A phenylalanine on one strand of our target is met by side chains from every CDR loop of the nanobody we start with. The target is a TIGR03067 domain-containing protein from Opitutaceae, possibly just one domain of it. Every structure and outcome here is a model's prediction, untested by experiment.

Target: MIDGIWEPQGAEFGGQAVPPPGLVMLIEADRYTITRESGERDEGRIEISGDGSAGWHEIDIVCEQGAGAGQRLRAIMRRRGNLLQLCYHAEENGERPQAFVSRRGSLAVLVRYRRIGDG

Starting nanobody: QVKLQESGGGLVQPGESLTLSCAVSVRVESFWNSGWYRQAPGKQREMVASIYDGGTLLYLDSVKGRFTVSRDNTKNTVKLQMNSLKPEDTAIYYCNALDDTPHFFIMYWGQGTQVTVSS

Predicted structure:
Amino acid sequence: MIDGIWEPQGAEFGGQAVPPPGLVMLIEADRYTITRESGERDEGRIEISGDGSAGWHEIDIVCEQGAGAGQRLRAIMRRRGNLLQLCYHAEENGERPQAFVSRRGSLAVLVRYRRIGDG
Amino acid sequence: QVKLQESGGGLVQPGESLTLSCAVSVRVESFWNSGWYRQAPGKQREMVASIYDGGTLLYLDSVKGRFTVSRDNTKNTVKLQMNSLKPEDTAIYYCNALDDTPHFFIMYWGQGTQVTVSS
């Protein structure tokens, strides 16, 4: 459903654009792998709720290896063709975002990805 | 592991100044965002000052012109200069940072330092 190789195209935090990181994200079923330009890898799971009939999903990002290991981030996610939006609370176990926006003073991060491969 | 440690809080009289400092265990220039939040008793945590990697500064309206946030790359610290302090500034002040190393922009927090402005 969201399997593929994804490249960040843009990000927002606190109402400001921030540069997307120089990395790629591979999603295979319920697992993600992040490969950075340095060659370092982060791994974990994506726990998806519901069937997506509302046009987006509630997800938990469970970080297992790499930076953030042991943390659970609460998020929402939607896919529109080759574009994937992920909005997550940057604090572990923080309040799940209710919209794909990061307003001033917010701790939500919005990241937009483009699909660049099948994996 | 990223660690943030605040210092410089204390008890002051109205109109006085304090400088808060946040020692960071990684290079401070690796953060896309860092700054200060505060929480007064019975209130929600609010953004006080924020500095983005590109140099953009944001301030809470009530502190603008009185507070200045800065980074010191040589000493690996984030600072908050607080001038003309008012009783309304009484709170626990937290240093935070949004690290661009993790694929999900993980937020790190210090443990907080108390600032009390006598009434």

Numbering runs sequentially along each chain. That phenylalanine is the target's F13. Nearby, the binder's CDR3 lies across the target's strands, while its framework reaches the target's E91 and R104. Swaps are always in the binder, and each variant is compared with the working design, the best so far.

Problem: Does L58H, in CDR2, reduce the binder's affinity for the target?

Solution: No, predicted affinity seems steady. Leucine only grazes the target's G14 and Q16, and histidine does likewise, also brushing R104. The salt bridge from binder D61 to target R104 disappears at no evident cost. We keep leucine.

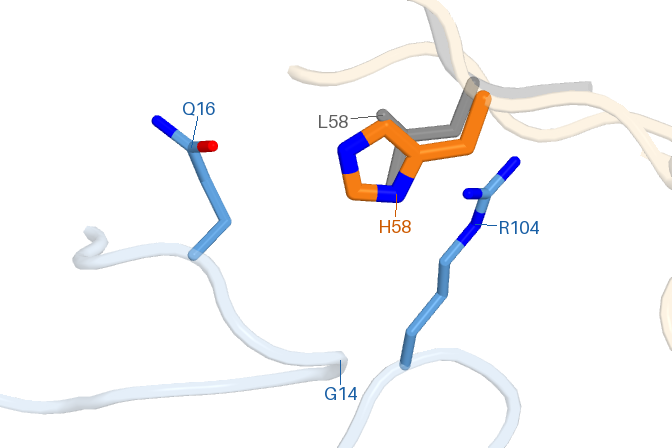
L58H near target G14, Q16 and R104, with the old side chain gray, the new one orange and target residues blue. Dashes in these pictures mark polar contacts in a single prediction; the text follows the consensus of the predictions, so the two can differ.

Problem: How would you summarise the binding consequence of H103G, in CDR3?

Solution: Greatly enhanced binding is predicted. Histidine rests against the target's Y32, I34 and D42, whereas glycine merely skims L23, I34 and R36. Its neighbours gain, however: binder D100 forms a salt bridge with target R36, and binder P102 reaches target G68. Less bulk or a freer backbone probably lets the loop settle. This becomes the working design.

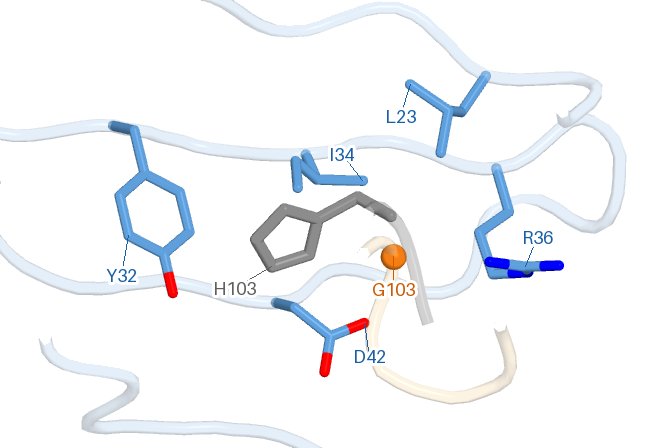
H103G beside target L23, Y32, I34, R36 and D42.

Problem: What's the binding verdict on G103D with I106L, both in CDR3?

Solution: Unfavorable: much weaker predicted binding. Leucine keeps isoleucine's contacts with the target's Q71 and L73. Aspartate crowds up to the target's I34 and the likewise negative D42, and the salt bridge to target R36 goes. Repulsion is a plausible cause, though the swaps are not separated.

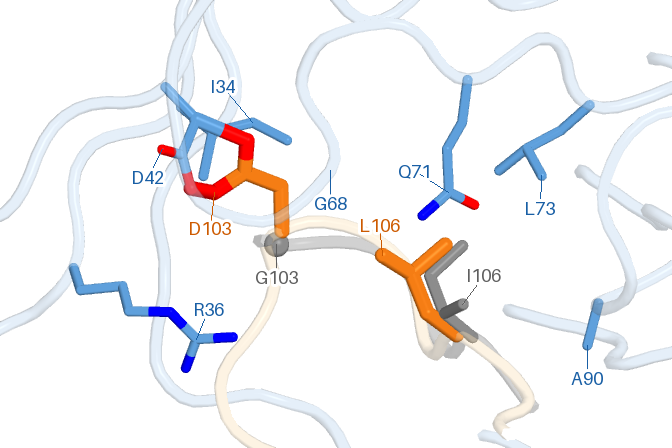
G103D and I106L among target I34, R36, D42, Q71 and L73.

Problem: Does F104M, in CDR3, weaken or strengthen binding?

Solution: It weakens predicted binding sharply. Phenylalanine fills a hydrophobic pocket formed by the target's M25, Y32, I34, I61, L73, L86 and Y88. Methionine lies instead against the target's loop residues A67 and G68. A flexible greasy chain apparently cannot replace the broad, rigid ring.

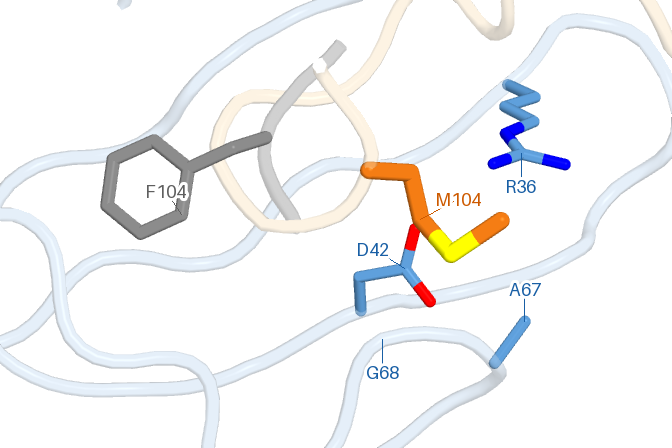
F104M near target R36, D42, A67 and G68, with the old binder laid onto the new pose.

Problem: Do D100E and I106P, in CDR3, reduce affinity?

Solution: Yes, computed affinity seems to decrease. Aspartate has a salt bridge and a backbone hydrogen bond to target R36, but the longer glutamate finds no lasting partner. Proline retains the target's Q71 and L73 and adds G68, while binder F104 loses target L73. Either swap might unsettle the loop.

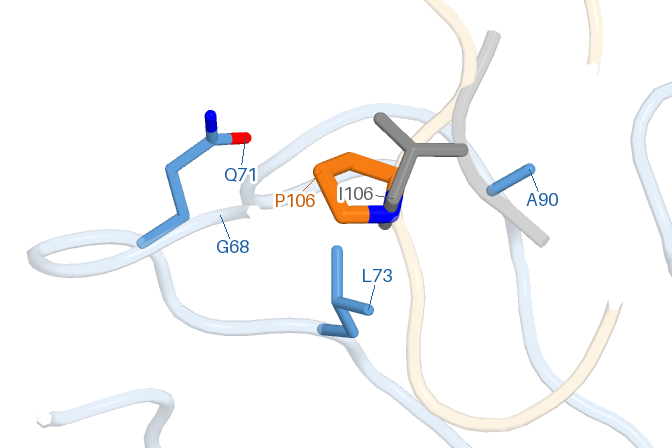
I106P beside target G68, Q71, L73 and A90.

Problem: How would you summarise the effect of L98K with P102N, in CDR3?

Solution: Greatly reduced binding is predicted. Leucine lies against target F13, and proline against target A67 and G68. The variant cannot be placed reliably, so its contacts are unknown. A charge beside F13 may be costly, as may losing proline's ring.

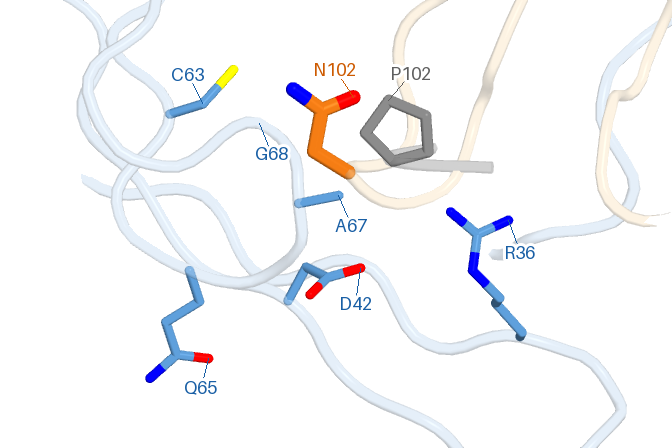
P102N near target R36, D42, A67 and G68.

Problem: What's the verdict on the CDR3 pair T101I and G103P?

Solution: Unfavorable: far weaker binding is expected. The original threonine and glycine make only glancing contacts around target R36, and the variant has no trustworthy pose. Proline could forbid a backbone shape that glycine allows, but isoleucine may share the blame.

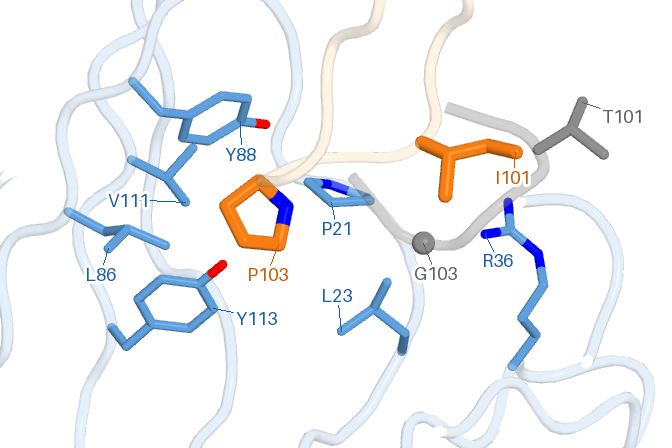
G103P and T101I near target P21, L23, R36 and Y88, with the variant laid onto the earlier pose.

Problem: Do L58V in CDR2 and D100K in CDR3 weaken or strengthen binding?

Solution: Neither; predicted binding is steady. Valine leans on target R104, which leucine only brushes. Lysine gives up aspartate's bonds to target R36, while the backbone of binder G103 gains a hydrogen bond to target D42. The salt bridge therefore looks dispensable, or its loss is offset. The working design stays.

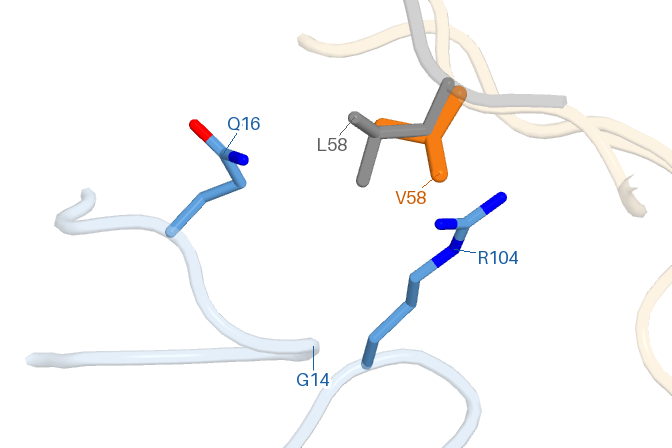
L58V near target G14, Q16 and R104.

Problem: Do Y59S in CDR2 and D100E in CDR3 reduce affinity?

Solution: Yes, modelled affinity seems to fall. Serine preserves tyrosine's backbone hydrogen bond to target R104. Glutamate leaves target R36 and just grazes P21, and binder F105 loses the target's A11 and V18. That lost hydrophobic contact may matter, but we cannot assign it to either swap.

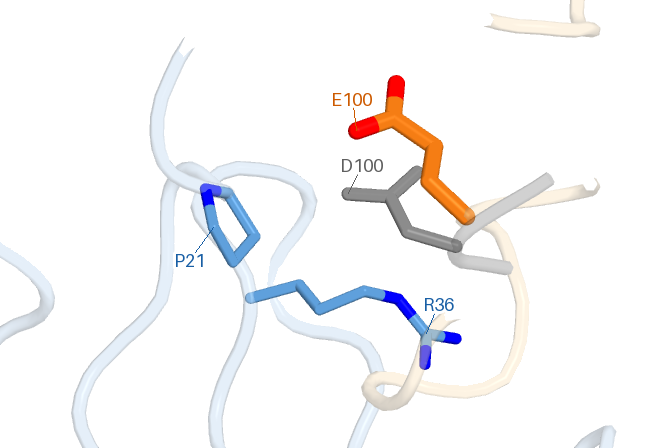
D100E near target P21 and R36.

Problem: How would you summarise the effect of T56K in CDR2 with F105V in CDR3?

Solution: Reduced binding is predicted. Lysine meets target Q16 more fully than threonine does. Valine keeps the backbone hydrogen bond to target Y88 and the contact with V109, but no longer reaches A11, V18, P21 or V111. It seems too small for this hydrophobic patch, although it is not tested alone.

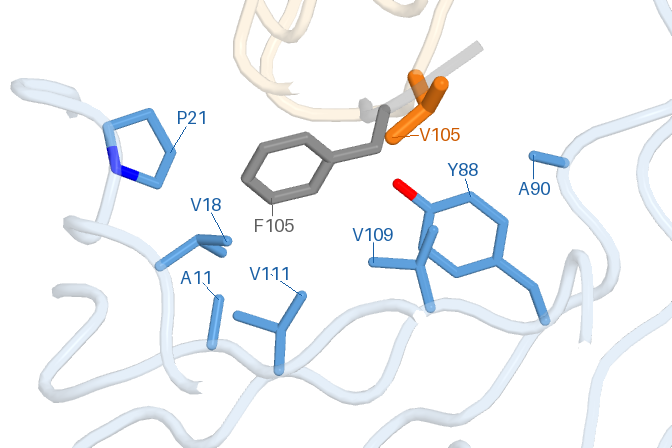
F105V among target A11, V18, P21, Y88, V109 and V111.

Problem: What's the binding verdict on L58H with I106Q?

Solution: Unfavorable: much weaker computed binding. Histidine now rests on target Q16. Glutamine gives up isoleucine's hold on target L73 and only skims Q71 and A90. Since L58H alone is neutral in the starting design, suspicion falls on glutamine, though these contacts hardly explain so large a drop.

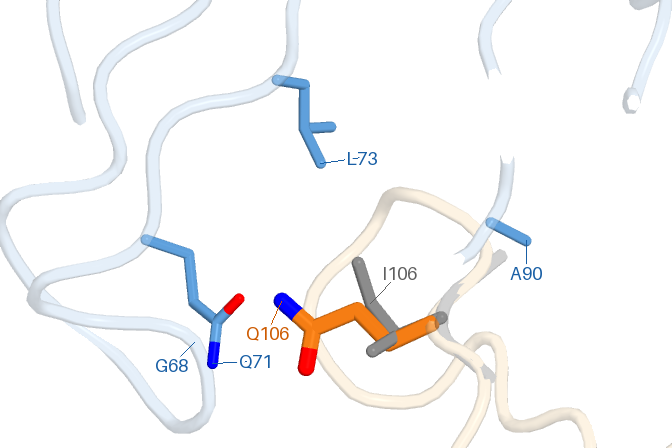
I106Q beside target G68, Q71, L73 and A90.

Problem: Does F104D weaken or strengthen binding?

Solution: It weakens predicted binding greatly. The ring leaves the pocket around the target's Y32, I61 and Y88, and no dependable pose emerges. Aspartate is presumably too small to fill that space and too costly to strip of water.

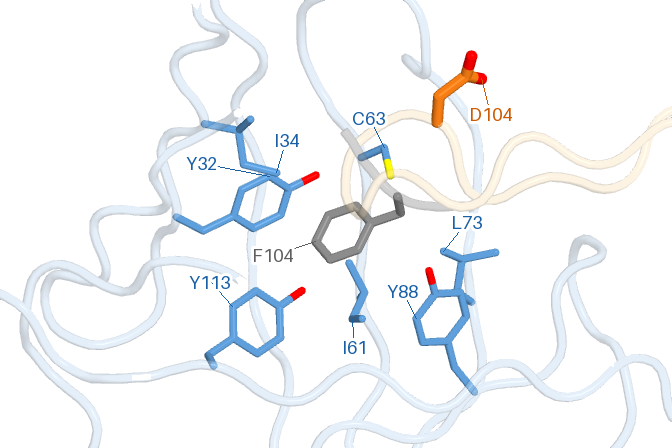
F104D among target Y32, I34, I61, L73 and Y88, with the variant laid onto the earlier pose.

Problem: Do F104V and I106Y reduce affinity?

Solution: Yes, predicted affinity drops steeply. Valine sits outside the pocket, grazing target A67 and G68, and tyrosine trades the target's Q71 and L73 for E91 and E92. The binder shifts, and its R45 loses the salt bridge to target E91. The vacated pocket echoes F104M, though tyrosine may contribute.

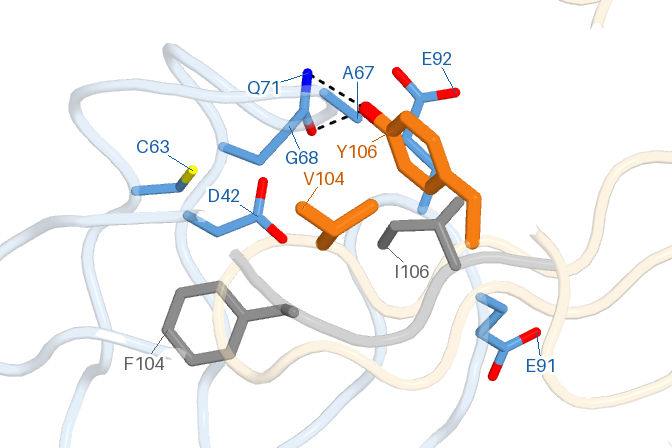
F104V and I106Y near target A67, G68, Q71, E91 and E92, with the old binder laid onto the new pose.

Problem: How would you summarise the effect of N33G in CDR1 with D100M in CDR3?

Solution: Greatly reduced binding is expected. Glycine loses asparagine's contact with target F13, and methionine leaves target R36 to brush V18, P19 and P21. Binder Y52 also loses its hydrogen bond to the F13 backbone. A loosened grip around F13 is one possible explanation, with neither swap isolated.

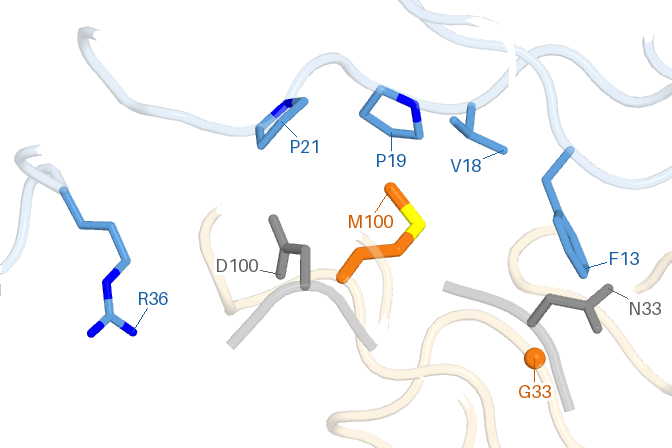
D100M and N33G near target F13, V18, P19, P21 and R36.

Problem: What's the verdict on G103S?

Solution: Unfavorable: weaker predicted binding. Unlike glycine, serine presses against target I34 and hydrogen-bonds to D42. Yet binder F104 loses target M25, and binder F105 loses target V111. Even a small side chain here seems to gain its contacts at the expense of the neighbouring rings.

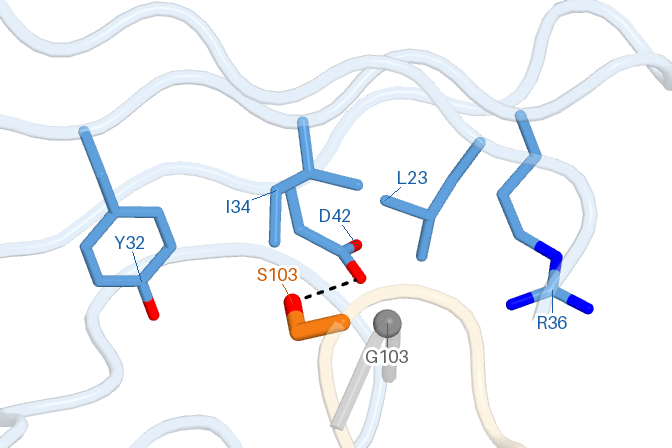
G103S beside target L23, Y32, I34, R36 and D42.

Problem: Do P102T and M107V, in CDR3, weaken or strengthen binding?

Solution: They strengthen predicted binding greatly. Threonine keeps proline's contacts with target A67 and G68. Valine, like methionine, touches target F13 and A90 and shares a backbone hydrogen bond with A90, but drops target L107. The contacts do not explain the gain. Perhaps these β-branched residues suit the loop's shape. Both enter the working design.

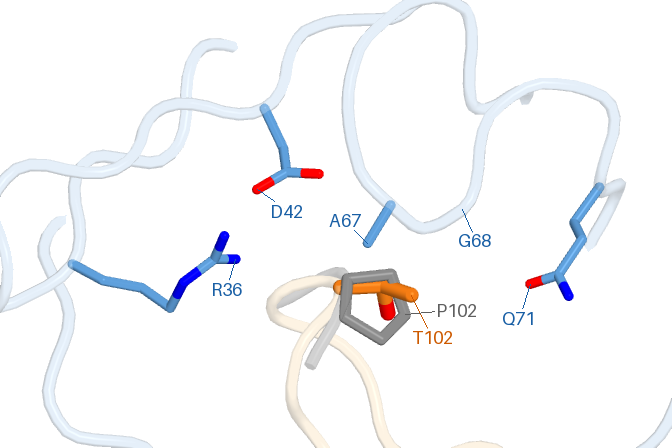
P102T near target R36, D42, A67, G68 and Q71.

Problem: Do D100N and I106K reduce affinity?

Solution: No, predicted affinity seems to increase. In this working design aspartate no longer bridges to target R36 and only grazes P21, which neutral asparagine meets more closely. Lysine leaves target L73 and skims Q71, A90 and E92, whose negative charge may suit it. Binder W32 also gains a hydrogen bond to the backbone of target P19. We carry both forward, crediting neither alone.

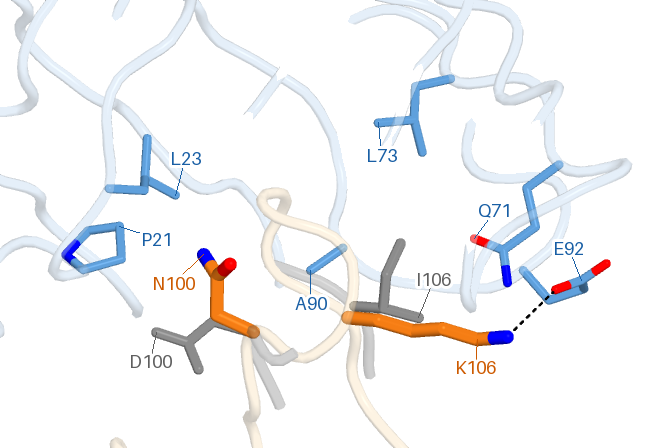
I106K and D100N near target P21, Q71, L73, A90 and E92.

The best design overall thus carries D100N, P102T, H103G, I106K and M107V. It is predicted to bind far better than the start, with a confidently modelled interface.

Final nanobody: QVKLQESGGGLVQPGESLTLSCAVSVRVESFWNSGWYRQAPGKQREMVASIYDGGTLLYLDSVKGRFTVSRDNTKNTVKLQMNSLKPEDTAIYYCNALDNTTGFFKVYWGQGTQVTVSS

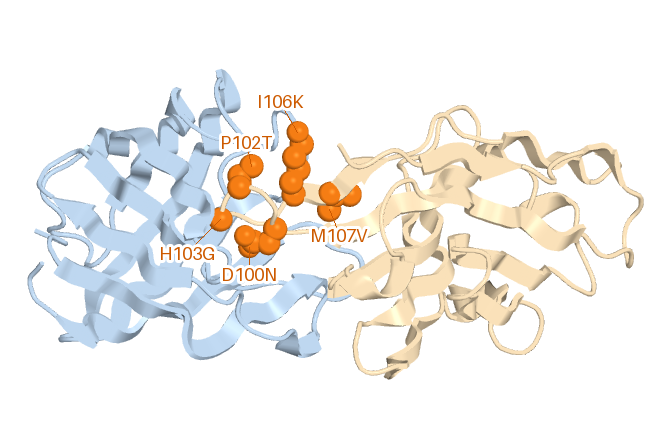
The final complex, with the target pale blue, the binder pale orange and the changed side chains as orange spheres.

So what does this target want? The predictions favor phenylalanine at binder position 104, filling the pocket lined by the target's Y32, I34, I61, L73, L86 and Y88. Less directly, they favor another at 105, covering the target's A11, P21, V109 and V111. Just before these rings, they favor glycine at 103. Threonine at 102 with valine at 107, and asparagine at 100 with lysine at 106, are supported only as pairs.

Around this core, the favored design keeps binder N33, Y52, L98 and V107 against target F13, and binder W32 against target V18, P19 and P21. It also keeps salt bridges from binder R45 to target E91 and from binder D61 to target R104. Binder position 58 appears tolerant.

The predictions argue against shrinking or charging the pocket residue, and against any tested side chain at 103, even one that adds hydrogen bonds to target D42.